Engineer: How can a helical minibinder cover exposed hydrophobic side chains while also satisfying a loop's polar backbone? This site on a CENP-V/GFA domain-containing protein presents both.

The target: MHYHGSCHCGTIRFDVEGELTGAMSCNCSICRRKGALLWFVPRGHLRLATPDEQIATYTFNRHLIKHRFCPTCGIHTHGEGVDQQGRAMAAINIRCLDDVDLDAVAVHQYDGRAA

The starting binder: GSRRALEREVRRQSEMLEEFGLFFAFLMFDQDGGPSVEHLIRYIREVMRDIARRRFGRRPDGALAARLFERRLEAFLRRRRREWLARLAAA

Predicted structure:
Amino acid sequence: MHYHGSCHCGTIRFDVEGELTGAMSCNCSICRRKGALLWFVPRGHLRLATPDEQIATYTFNRHLIKHRFCPTCGIHTHGEGVDQQGRAMAAINIRCLDDVDLDAVAVHQYDGRAA
Amino acid sequence: GSRRALEREVRRQSEMLEEFGLFFAFLMFDQDGGPSVEHLIRYIREVMRDIARRRFGRRPDGALAARLFERRLEAFLRRRRREWLARLAAA
């Protein structure tokens, strides 16, 4: 399946290839503020139409994950990182995908506060 | 034969879900007050089992597929548990 996505104002535009079988919802500190529904894909399945330097980045703690967002409208579109084996992955905020029925996507809750 | 085809499909699905588990753990360890290893293992197990149920539950060979997947899942989680505990001890 091929999906198109964007932030609200259109500055960030991207495409994702893959099977959207489910998304993750987390109540940890940053996730509860973003409200993102995350779909994890290999980084090579994400194609950004927007030049990298036009996409804002936030990192914290150990600075292992780049939280990417639109500097104009503030929308978080995806996260990305490289694991210890050098595998590049992306976490897509499916709320930014066109033509996706969010109520039809299986959402797996992660309760970071009940750990 | 059809058993070999099933084993290939179970392996393919397991490898995709293992990639999810690795990256999700990586993301969670970068959070303030990150998870205990046991909490993370329990969550990943639950998600991978749910996806496997959706993928294999409609097949005539679904019980065999589930057993093959479960074996791979537990080996993956056992290895990851050791690695993640060592990582947190070093932090």

Analyst: Every structure and outcome here is computed, and none is confirmed by experiment.

Engineer: The first candidate is F20V/R54W. Binder F20 rests on target F40, and binder R54 on target A106. Does the pair make a better binder?

Analyst: No, a worse one is predicted. No reliable pose emerges, so contacts cannot explain why.

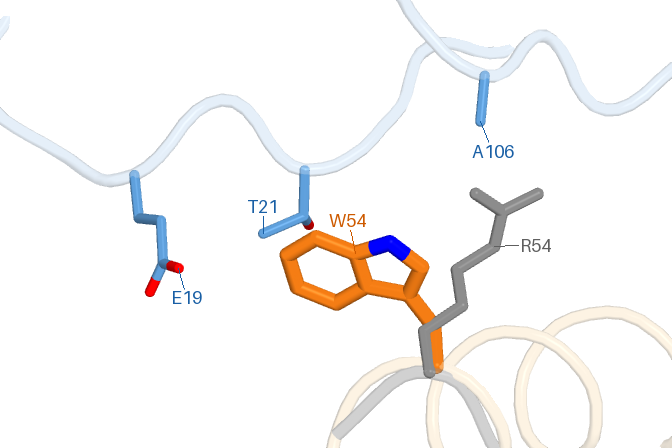
R54W overlaid on the earlier pose near target E19, T21 and A106, with the old side chain gray, the new orange and target residues blue. The close-ups each come from a single predicted structure, whose polar contacts are dashed; the description keeps to bonds found in a majority of the models.

Engineer: F20Q/F26A changes F20 again, plus F26, which lies against target L64, I65, V82 and D83. Is it expected to enhance or reduce affinity?

Analyst: To enhance it greatly, making this the running best. Q20 still meets target F40, A26 only grazes the surface, and binder E19 gains a salt bridge to target R87. Less bulk may let the helix settle, though neither mutation is isolated.

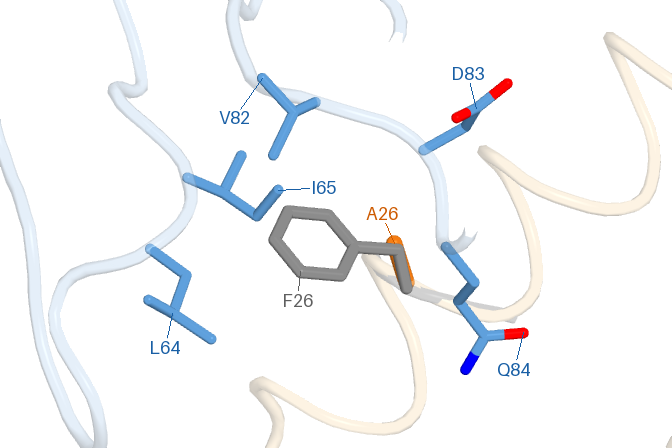
F26A beside target L64, I65, V82 and D83.

Engineer: D32 only brushes target F60 and N61. Claim: D32L binds better than the running best. Agree or disagree?

Analyst: Agree, it is predicted to bind better and carries forward. L32 reaches target C28, a surface that probably suits leucine better than a carboxylate.

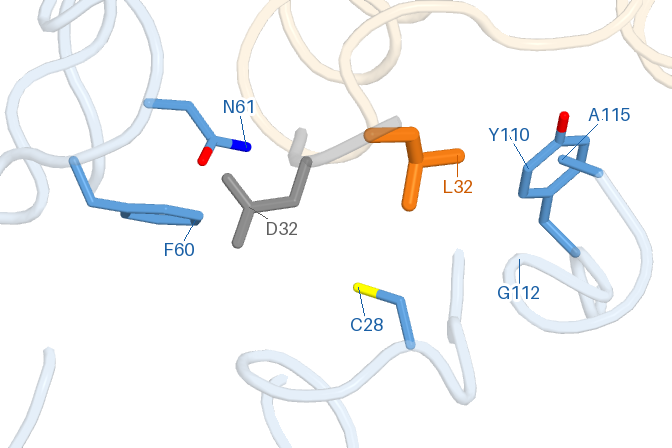
D32L near target C28, F60 and N61.

Engineer: W84 hydrogen-bonds to target Q84. Is W84L deleterious to binding?

Analyst: No, it is modelled as neutral, and W84 stays. Leucine hardly reaches target Q84, but binder R87 picks up a hydrogen bond there, perhaps compensating.

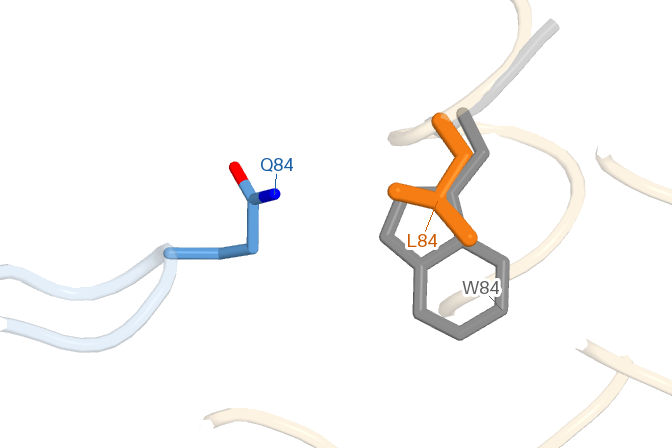
W84L beside target Q84.

Engineer: D30 hydrogen-bonds to the backbone of target R62, H63, L64 and I65. Is the binder improved by D30T?

Analyst: It appears not; predicted binding worsens sharply. Threonine keeps a backbone bond to target N61 but loses those others. A lone hydroxyl probably cannot replace a carboxylate cradled by backbone NH groups.

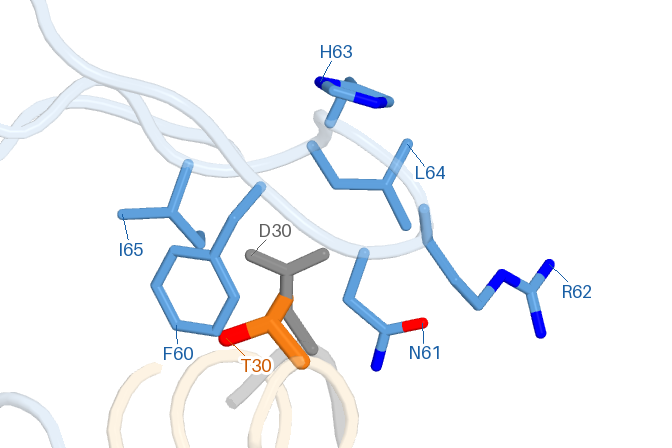
D30T at the target loop from F60 to I65.

Engineer: D30 also leans on target L64 and I65. Does D30L make a better binder?

Analyst: No, a far worse one is predicted. Leucine touches both but cannot accept the hydrogen bonds, suggesting that packing alone is insufficient.

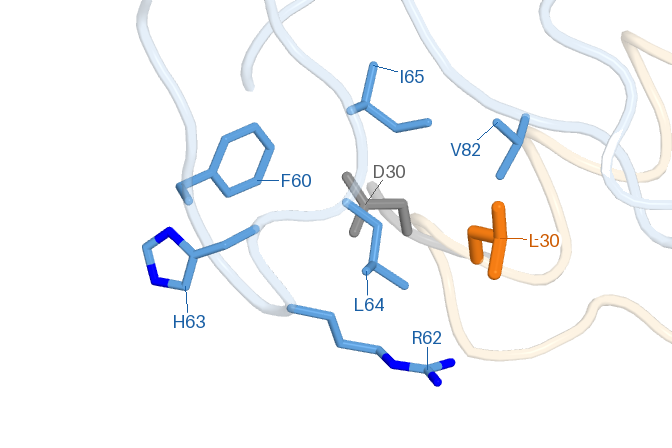
D30L beside target R62, H63, L64 and I65.

Engineer: L27 contacts target F40 and I65, while I51 contacts target T21 and H108. Should L27M/I51S enhance or reduce affinity?

Analyst: Neither is expected, so the pair is dropped. M27 adds target L38, while S51 loses target H108. The effects may cancel, or both may be small.

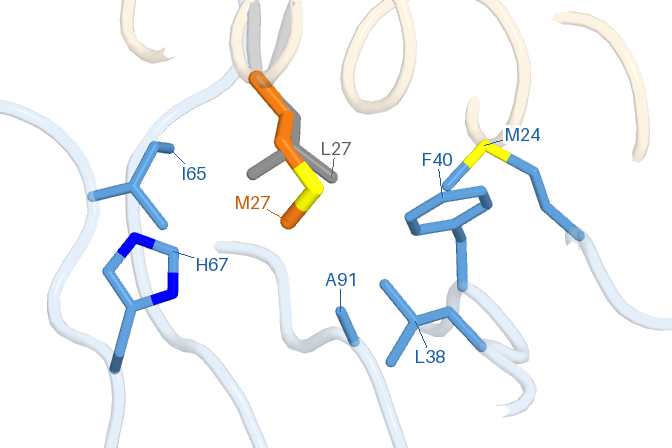
L27M among target L38, F40 and I65.

Engineer: R55 now scarcely reaches target E19. Claim: R55N beats the running best. Agree?

Analyst: Disagree; they are computed to be about equal, and R55 stays. Asparagine makes no lasting contact, but there was probably little to lose.

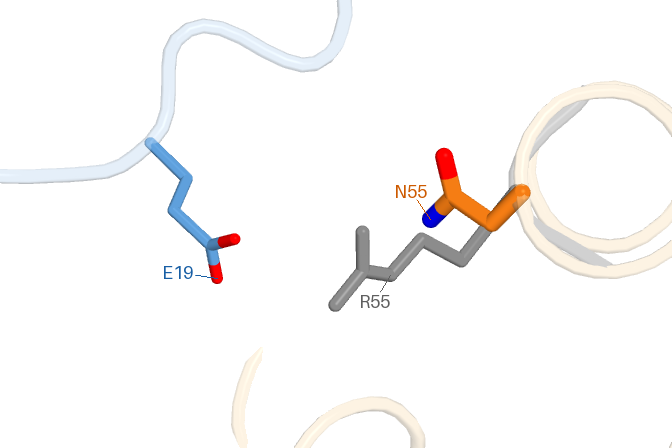
R55N near target E19.

Engineer: Binder E19 pairs with target R87, and L40 touches target Y110. Is E19R/L40K deleterious?

Analyst: Yes, severely, in the prediction, and no dependable pose results. Charge repulsion or a lysine in a hydrophobic spot could be responsible.

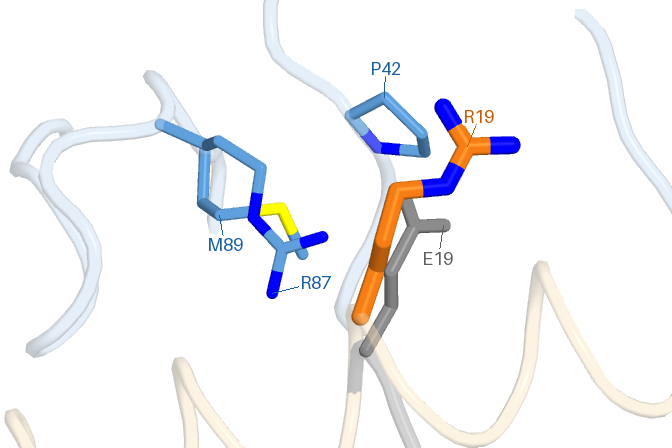
E19R near target P42, R87 and M89.

Engineer: E19F/M28W replaces that same glutamate and M28, which sits on target Y110. Is the binder improved?

Analyst: It appears not; modelled binding is much worse. F19 meets target V41, P42 and M89, and W28 keeps target Y110. The lost salt bridge or the added bulk may be the cost.

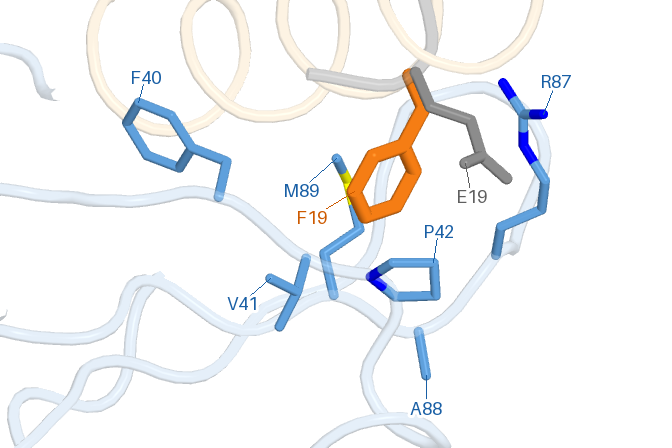
E19F near target V41, P42, R87 and M89.

Engineer: Q31 nestles against target I30, F60 and H67, with a backbone bond to target N61. Does Q31F make a better binder?

Analyst: No, a far worse one is predicted, with an uncertain pose. A rigid ring may not fit where a slender, polar side chain does.

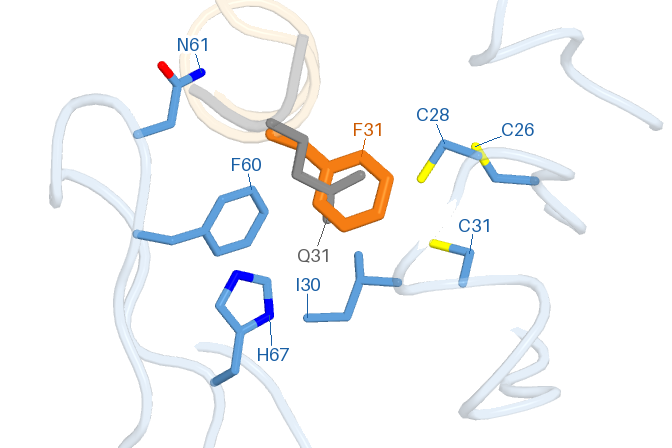
Q31F among target I30, F60, N61 and H67.

Engineer: F23L/Q31M changes that glutamine and F23, which sits among target F40, I65, G81 to D83 and M89 to A91. Enhancing or reducing?

Analyst: Expected to reduce affinity greatly. L23 loses target I65, V82, D83 and A91, while M31 loses target H67 and the N61 bond. An underfilled pocket is plausible, but either mutation could be responsible.

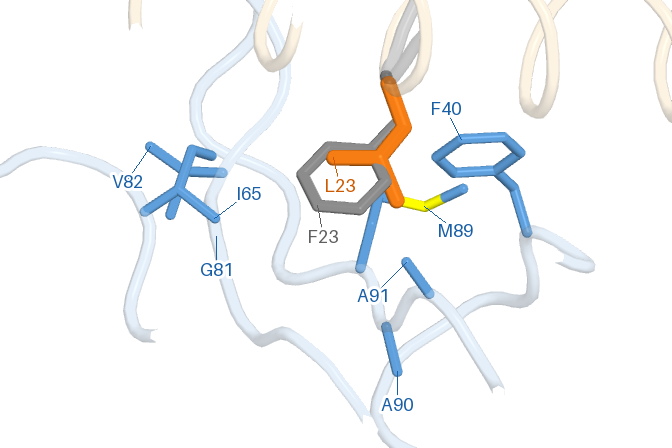
F23L among target F40, I65, G81 and M89.

Engineer: Q31I/R54L alters the glutamine again, plus R54, still on target A106. Claim: it outdoes the running best. Agree?

Analyst: Disagree; predicted binding is far worse. I31 keeps the bond to target N61 but misses target H67, and L54 loses steady contact. Position 31 may disfavor hydrophobic replacements, though this pair cannot establish that.

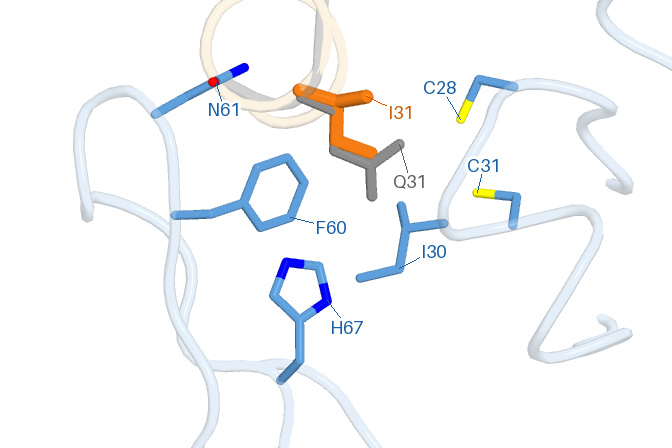
Q31I near target C28, I30, F60 and H67.

Engineer: Is D30V, replacing the aspartate bonded to the target loop, deleterious?

Analyst: Yes, heavily, by prediction, and no pose is trustworthy. Like threonine and leucine, valine lacks the carboxylate this loop seems to need.

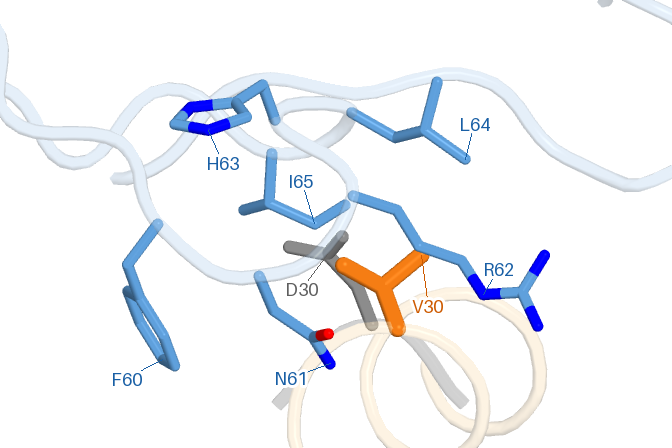
D30V at the target loop from F60 to I65.

Engineer: H39 hydrogen-bonds to target Y110 and touches target D111, A114 and A115. I51 lies on target T21 and H108. Is the binder improved by H39W/I51D?

Analyst: It appears not; computed binding falls steeply. W39 retains only the two alanines, and D51 trades its packing for a hydrogen bond to target T21. Losing the Y110 bond may matter, as may the new charge.

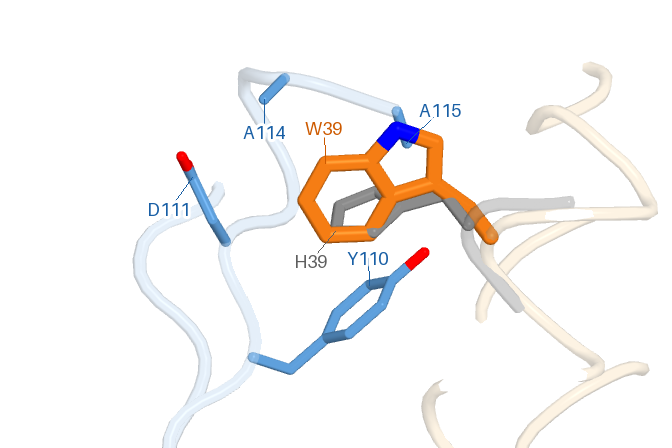
H39W near target Y110, D111, A114 and A115.

Engineer: V47 touches target H108, and binder R87 sits near the like-charged target R62. Does V47I/R87V make a better binder?

Analyst: No, a worse one is predicted. I47 keeps target H108, and V87 has no stable contact. Packing on target T21, D83 and Q84 slips elsewhere, for reasons the contacts leave unclear.

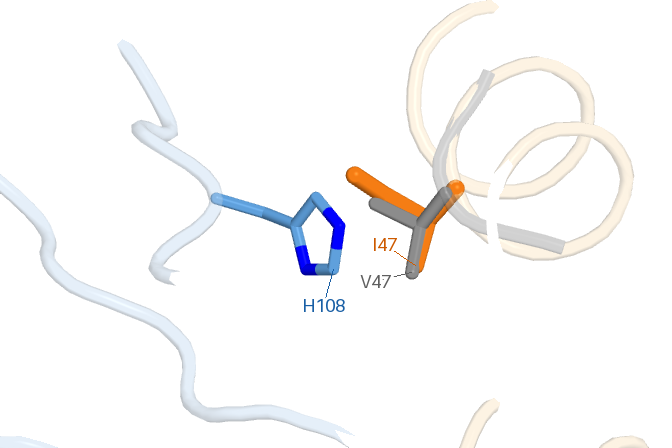
V47I beside target H108.

Engineer: F29 rests on target Q84, while binder A91 has no steady partner. Is F29D/A91R expected to enhance or reduce affinity?

Analyst: To enhance it, so this becomes the running best. D29 forms a salt bridge with target R62, which may outweigh having R91 near that same positive charge. Their separate effects are unknown.

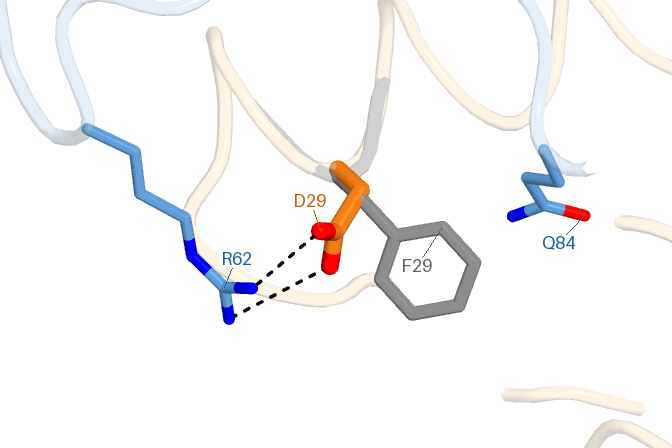
F29D near target R62 and Q84.

Engineer: S36 grazes target A115, and R54 touches target A106. Is S36K/R54V deleterious?

Analyst: Yes, predicted binding weakens. K36 settles against target A115, but V54 lets go of target A106. Every candidate replacing R54 fares worse, hinting that its reach helps, although each carries a second mutation.

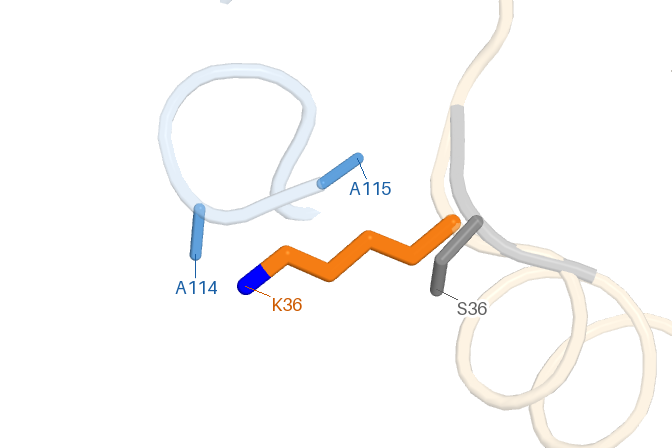
S36K near target A114 and A115.

Engineer: Which candidate is best overall?

Analyst: The one carrying F20Q/F26A, D32L and F29D/A91R, predicted to bind far better than the start.

Its sequence: GSRRALEREVRRQSEMLEEQGLFFAALMDDQLGGPSVEHLIRYIREVMRDIARRRFGRRPDGALAARLFERRLEAFLRRRRREWLARLAAR

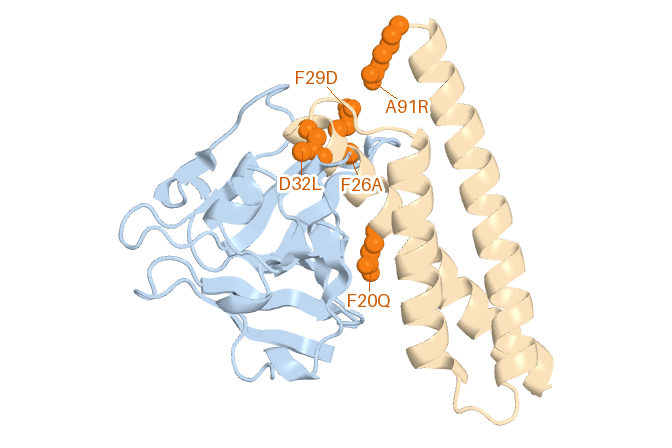
The final complex, with the target pale blue, the binder pale orange and side chains that differ from the start as orange spheres.

Engineer: What does this target want from a binder?

Analyst: On the binder's first helix, the predictions most clearly favor aspartate at 30 for the target loop's backbone, glutamine at 31 beside target H67, and leucine at 32 against target C28. Paired mutations suggest an aromatic ring at 23 for the pocket by target F40, a small residue at 26 together with glutamine at 20, and acids at 19 and 29 facing target R87 and R62. On the second helix, H39, Y43, D50 and R54 line the target's stretch from A106 to A115 in the model.

The predictions disfavor removing the carboxylate at 30 and putting hydrophobic side chains at 31. Less certainly, they also argue against trading the polar contacts at binder positions 19 and 39 for large aromatic rings.